Substitutions in a helical minibinder against an SCP2 domain protein

The target was an SCP2 domain-containing protein from the bacterial family Alicyclobacillaceae. Its binding site was mostly helical, with nonpolar side chains lying beside several positively charged ones. All structures and outcomes described here came from computational prediction, and none was measured experimentally.

Target sequence: MAKFSSSEDVYNVLGTFFREAATDDQMGPEIQKSKLVIQFTYTDPDSQITIDTTNIADGQYFTVIEGETDKQPDVSLSMKADVANQFWLGKLNLLMALSRRQMVAKGPIPKIMKLLPAITPAYAKYQAYLEQIGRSDLLQV

Starting binder, 79 residues: DNEYEEELYDILQRFQKRYYKAKSKREKERAVDDFERELRRVERRVRRKFDEDENPPLFRLLEILKEIVDYYREKVRAQ

Predicted structure:
Amino acid sequence: MAKFSSSEDVYNVLGTFFREAATDDQMGPEIQKSKLVIQFTYTDPDSQITIDTTNIADGQYFTVIEGETDKQPDVSLSMKADVANQFWLGKLNLLMALSRRQMVAKGPIPKIMKLLPAITPAYAKYQAYLEQIGRSDLLQV
Amino acid sequence: DNEYEEELYDILQRFQKRYYKAKSKREKERAVDDFERELRRVERRVRRKFDEDENPPLFRLLEILKEIVDYYREKVRAQ
Repeated sequence: MAKFSSSEDVYNVLGTFFREAATDDQMGPEIQKSKLVIQFTYTDPDSQITIDTTNIADGQYFTVIEGETDKQPDVSLSMKADVANQFWLGKLNLLMALSRRQMVAKGPIPKIMKLLPAITPAYAKYQAYLEQIGRSDLLQV
Repeated sequence: DNEYEEELYDILQRFQKRYYKAKSKREKERAVDDFERELRRVERRVRRKFDEDENPPLFRLLEILKEIVDYYREKVRAQ
């Protein structure tokens, strides 16, 4: 069931995808406008990715931080890495994942839920991205 | 999908659209009031059909939605 072999695998797949989203004109502006620091804490494997809209380099809408950080998140979400994969494929509804304890949230969930319409384009983009990078194994969820 | 889960999700989505389109504090307060009323109506139907142990995820969903009501009510008060 665990499809990611290491924290580096999570960062190479999910981290790179988030950095591509950081320059995406379709999704990036609304994420930046949220002014949130959103932290994803994964297990199986243990890993962490932080989306930082408060310290942004030129040419991107937010910064992606892999691993531990001193940044204080506004909202954090904890889940297995395979659950994150299912989410970005559009196979999991956030509210249902929380109700089923597939995800555990800390902080004001409504702020993330407000962003969900803006990230809907990510579902098709993530699928195409996985095919492009040779990770069609992750499409089998 | 459970039909109650779909109904609750629809209620939340309609609330958020109404809340963010509202032009005044009073309109936002009405949106929150109506959201809470709709949630309570669904909760009564759910409790007639299920004990909490029979469908724990559905009752957790109701709890999450109640927390969302509280969040927006505090947000409106702070305006």

On the target, the site comprised Leu95, Met96, Leu98, Ser99, Arg100, Ile109, Pro110, Lys111, Met113 and Lys114 in helices, and Asn93 and Arg101 in loops. The binder met it with its first and third helices. From the first, Glu5 formed a salt bridge with target Arg100, Tyr9 hydrogen-bonded to Asn93, and Tyr20 touched Lys114. From the third, Pro57, Arg60, Leu61 and Ile64 lay along the target between Leu95 and Arg101, while Ile68, Tyr71 and Tyr72 gathered around Pro110. Each mutant was made from the best design so far, initially the starting binder, and compared with it. Substitutions always refer to the binder.

Changing tyrosine 20 to phenylalanine and arginine 60 to glutamate reduced predicted binding. Phe20 still touched target Lys114. Arg60 had rested against target Ser99 and Arg101 and donated a hydrogen bond to the Ser99 backbone, whereas Glu60 only touched Ser99. Removing a positive charge beside Arg101 might seem attractive, but the lost hydrogen bond may have mattered more, although the two substitutions were not separated.

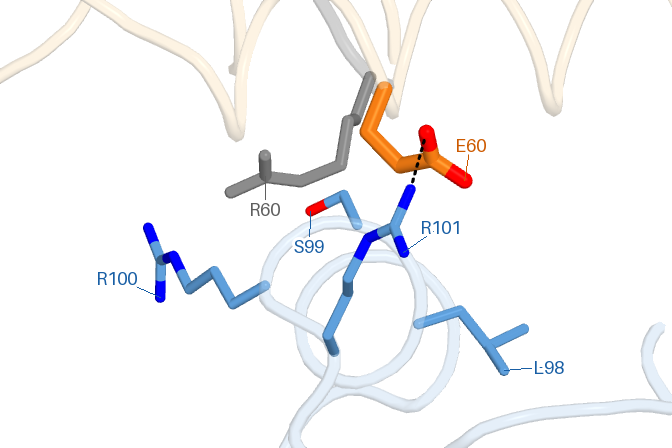
Arginine 60 to glutamate near target Ser99 and Arg101, with the old side chain gray, the new one orange and target residues blue. In every panel, a dashed line is a polar contact in that particular model; only those that persist from model to model count as bonds in the text.

With tyrosine 20 to tryptophan and isoleucine 68 to arginine, the binder was predicted to bind much more weakly. The original residues had touched target Lys114 and Pro110, respectively, but the mutant could not be placed reliably. Either the larger ring or the new charge beside nonpolar Pro110 could have been responsible.

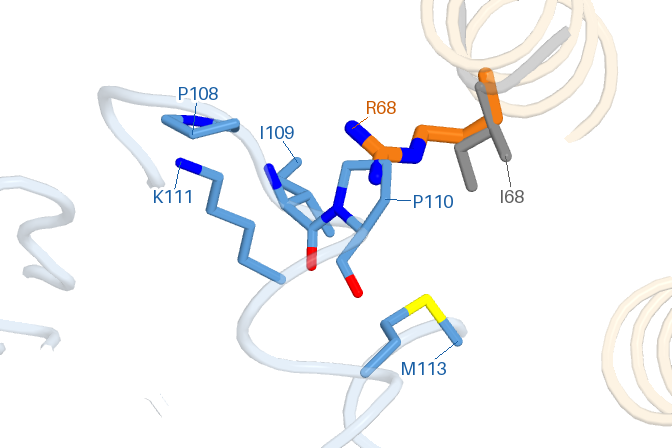
Isoleucine 68 to arginine, overlaid on the earlier pose near target Ile109, Pro110 and Lys111.

The combination of isoleucine 64 to tryptophan and tyrosine 71 to isoleucine was computed to be strongly unfavorable. Ile64 had fitted against target Leu98 and Ser99, and Tyr71 against Pro110. No dependable pose remained. Both replacements were hydrophobic, which suggested that shape also mattered at one or both positions.

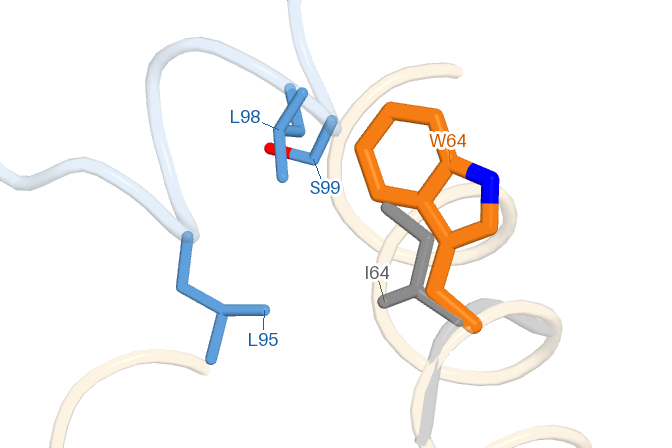
Isoleucine 64 to tryptophan, overlaid on the earlier pose beside target Leu95, Leu98 and Ser99.

Substituting glutamine 16 to isoleucine and arginine 60 to leucine was expected to hurt greatly, and the binder's position became uncertain. Gln16, in the first helix, had only grazed target Met113 and Lys114. Leucine's side chain could not supply Arg60's hydrogen bond, a plausible cause, though Ile16 may have contributed.

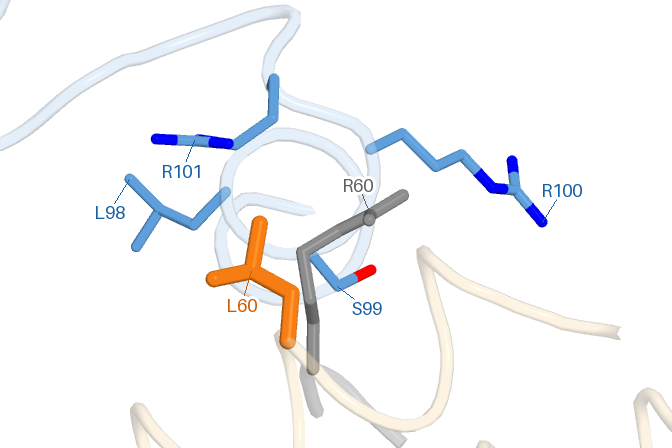
Arginine 60 to leucine beside target Ser99, Arg100 and Arg101.

Isoleucine 64 to valine, on its own, sharply reduced predicted binding and left no trustworthy pose. Valine is also branched and nonpolar, but one carbon smaller. The contact with target Leu98 and Ser99 therefore seemed to depend on a close fit.

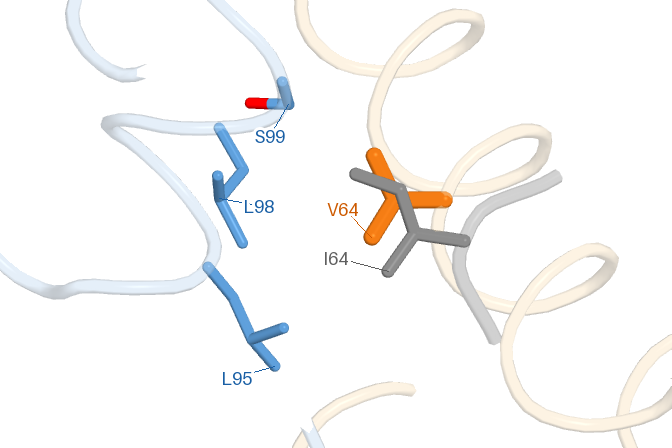
Isoleucine 64 to valine beside target Leu95, Leu98 and Ser99.

After glutamine 13 to tyrosine, the binder was predicted to bind more weakly. Neither side chain at this first-helix position made a consistent contact with the target, so the contacts did not explain the result.

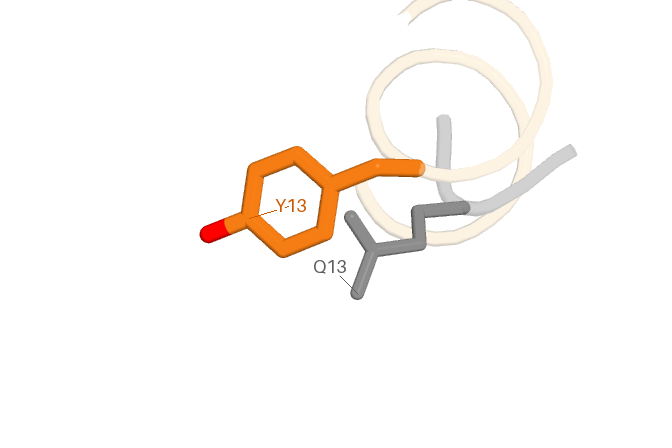
Glutamine 13 to tyrosine, with no target residue near enough to be drawn.

Glutamate 5 to valine was computed to be unfavorable. Valine kept glutamate's contact with target Met96 but, being uncharged, lost the salt bridge to Arg100. Binder Leu61 also lost touch with Met96. The charge pair may thus have helped seat neighboring nonpolar residues.

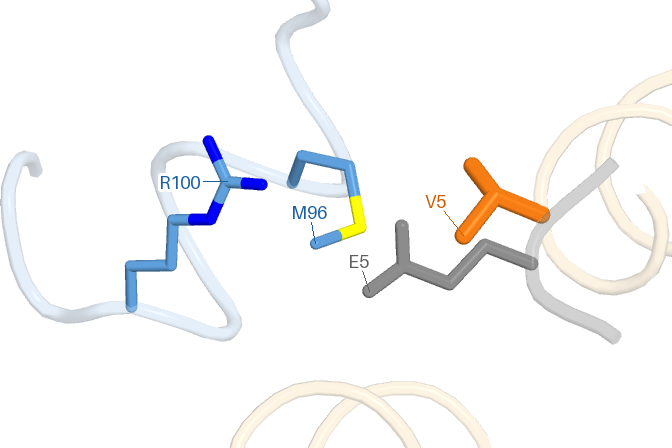
Glutamate 5 to valine beside target Met96 and Arg100.

Predicted binding fell steeply with arginine 60 to tyrosine and leucine 61 to valine. Tyr60 held none of arginine's contacts, and Val61 only brushed target Leu95, whereas leucine had rested on both Leu95 and Met96. The binder shifted: its Leu65 reached Leu95, but Tyr20 left Lys114 and Pro57 left Arg100. Altering two adjacent residues had apparently unsettled distant parts of the interface.

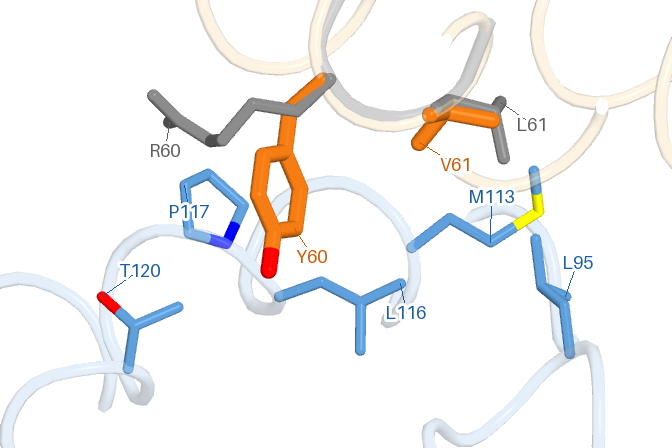
Arginine 60 to tyrosine and leucine 61 to valine, with the old binder overlaid on the new pose near target Leu95, Met113 and Leu116.

Tyrosine 71 to aspartate was expected to hurt badly, and no reliable pose was found. An aromatic ring offers a broad face to a proline such as target Pro110. The short, charged aspartate could not, and target Lys111 nearby evidently offered too little compensation.

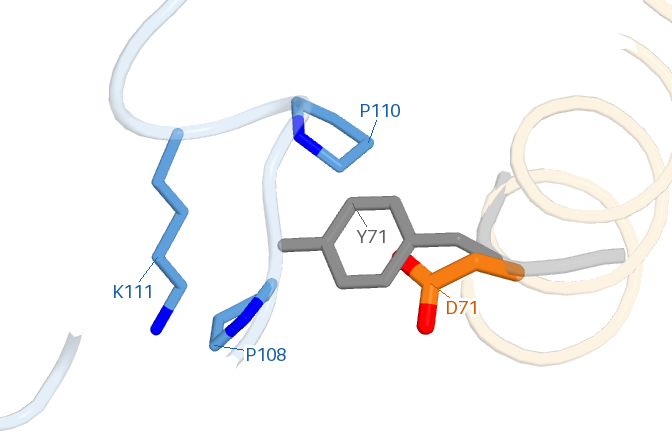
Tyrosine 71 to aspartate, overlaid on the earlier pose near target Pro110 and Lys111.

Arginine 60 to glutamine greatly reduced predicted binding, leaving the binder's placement in doubt. Here position 60 was changed alone. Glutamine can donate hydrogen bonds but is shorter, suggesting that arginine's reach to the target's Ser99 backbone and its contact with Arg101 outweighed any repulsion between like charges.

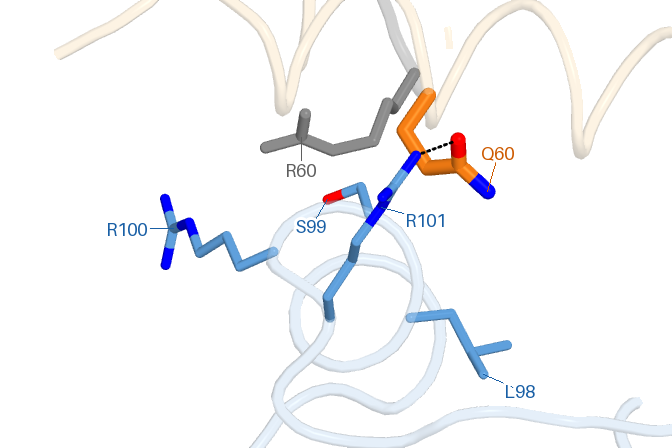
Arginine 60 to glutamine beside target Ser99, Arg100 and Arg101.

The mutant carrying proline 57 to tyrosine was predicted to bind more weakly. Tyrosine touched target Arg100 as proline had, but binder Arg60 lost its hydrogen bond to Ser99. The compact, rigid proline may have helped position that arginine one helical turn away.

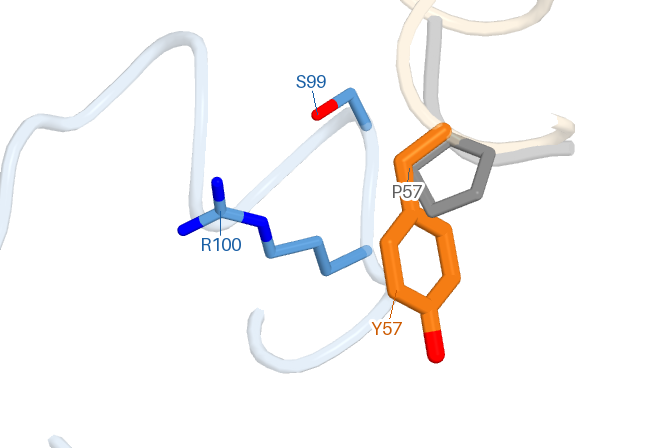
Proline 57 to tyrosine beside target Ser99 and Arg100.

Together, leucine 12 to phenylalanine and glutamine 16 to methionine improved predicted binding. Leu12 had scarcely reached target Leu95 and Met113, while Phe12 settled against both. Met16 turned glutamine's glancing contact with Met113 into a fuller one, and binder Leu65 now met Leu95. The new nonpolar side chains probably filled loose space, although their shares of the gain were unknown. This mutant became the best design so far.

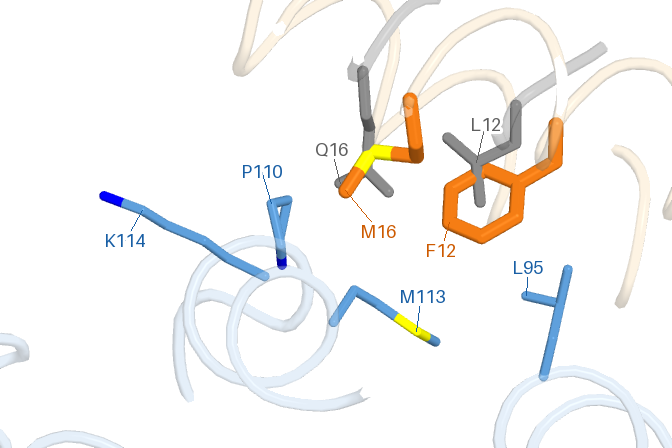
Leucine 12 to phenylalanine and glutamine 16 to methionine near target Leu95, Met113 and Lys114.

On that background, tyrosine 71 to arginine was computed to be highly unfavorable. Arginine still touched target Pro110, so the mere presence of a contact did not explain the loss. Since aspartate had also fared poorly, the missing aromatic ring seemed a likelier common cause than the sign of the charge.

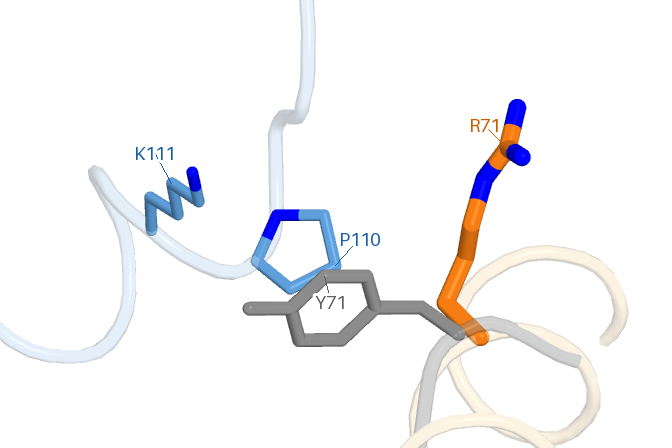
Tyrosine 71 to arginine beside target Pro110 and Lys111.

Phenylalanine 12 to tyrosine gave a binder predicted to bind more tightly. Tyr12 stayed against target Met113 but gave up the contact with Leu95, and its hydroxyl showed no hydrogen bond to the target. The contacts left the gain unexplained. This became the best design so far, carrying Tyr12 and Met16.

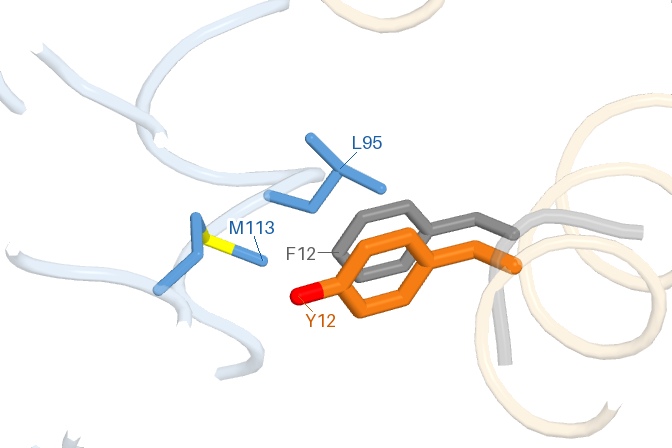
Phenylalanine 12 to tyrosine beside target Leu95 and Met113.

With glutamate 5 to aspartate and arginine 41 to aspartate, predicted binding was essentially unchanged. Asp5 preserved both the contact with target Met96 and the salt bridge to Arg100, suggesting that charge mattered more than length here. Position 41, in the second helix, had no lasting target contact in either form. Neither substitution was kept.

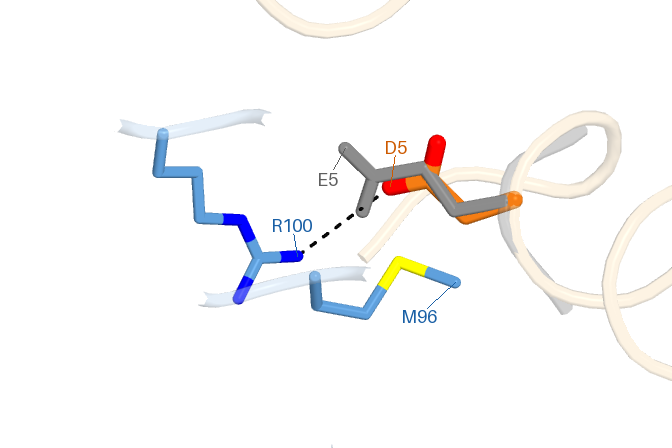
Glutamate 5 to aspartate beside target Met96 and Arg100.

Lysine 21 to arginine and lysine 75 to leucine made little difference to predicted binding. Neither lysine had engaged the target, nor did Arg21, and Leu75 only skimmed target Lys114. Binder Glu67 gained a contact with Pro110 while Tyr20 lost its own with Lys114, perhaps an even exchange. The pair was not carried forward.

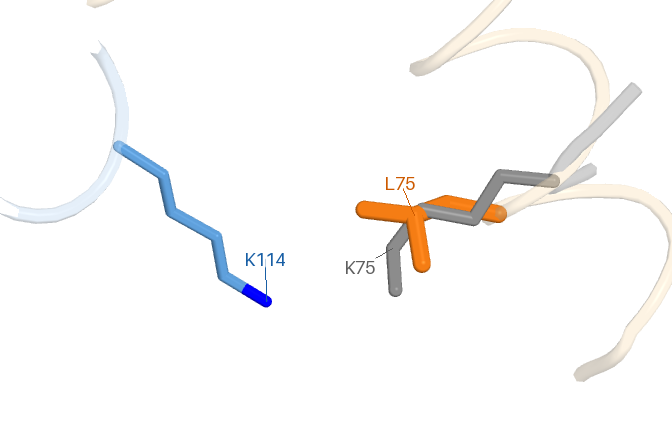
Lysine 75 to leucine near target Lys114.

Pairing glutamate 5 to tryptophan with arginine 60 to aspartate was expected to hurt severely. Trp5 touched target Met96 but lost the salt bridge to Arg100, and binder Tyr9 and Leu61 both came off Met96. Asp60 still touched Ser99 and formed a salt bridge with Arg101, but lacked the backbone hydrogen bond. The new charge pair apparently could not offset these combined losses.

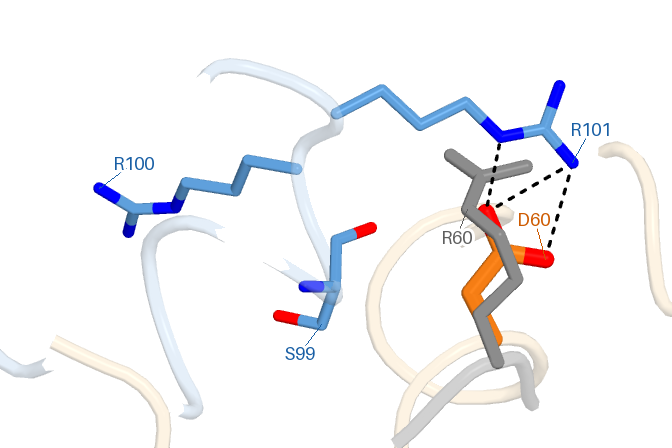
Arginine 60 to aspartate beside target Ser99, Arg100 and Arg101.

Tyrosine 20 to threonine left predicted binding about the same and was not kept. The smaller threonine no longer reached target Lys114, which implied that this contact added little, at least with Tyr12 and Met16 present.

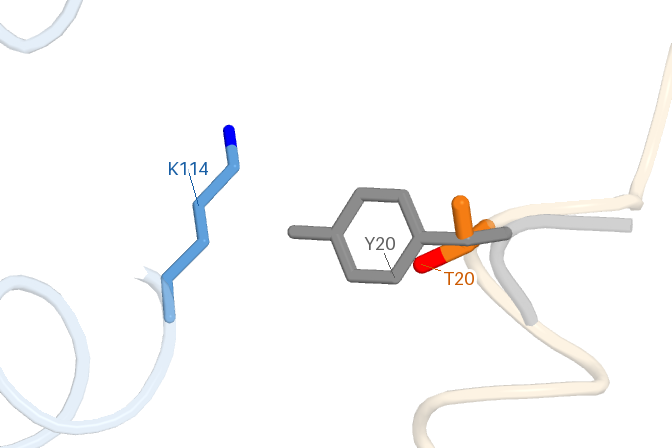
Tyrosine 20 to threonine near target Lys114.

The best design overall differed from the start by leucine 12 to tyrosine and glutamine 16 to methionine. It was predicted to bind much more tightly than the starting binder, with a confidently modelled interface.

Final sequence: DNEYEEELYDIYQRFMKRYYKAKSKREKERAVDDFERELRRVERRVRRKFDEDENPPLFRLLEILKEIVDYYREKVRAQ

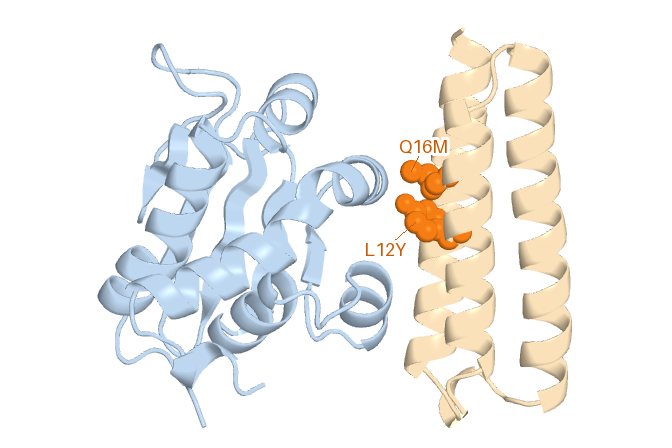
The final complex, with the target pale blue, the binder pale orange and the side chains that differ from the start as orange spheres.

For this target, the predictions favored close nonpolar packing supported by a few polar contacts. In the binder's third helix, that meant Ile64 against target Leu98, Ser99 and Ile109, an aromatic Tyr71 against Pro110 and Lys111, and Arg60 reaching the Ser99 backbone, with Pro57 nearby. Leu61, Leu65 and Ile68 completed that surface, though none was tested alone. In the first helix, the predictions favored an acidic residue at position 5 opposite target Arg100, and an aromatic residue at 12, preferably tyrosine, against Met113. Met16 was beneficial only as tested alongside that aromatic change. Tyr9, never varied, held target Asn93, Leu95 and Met96, while position 20 tolerated a smaller residue. The predictions argued against shrinking Ile64, putting either charge at 71, removing the charge at 5, placing tyrosine at 13 or 57, or replacing Arg60 simply because it lay beside another arginine.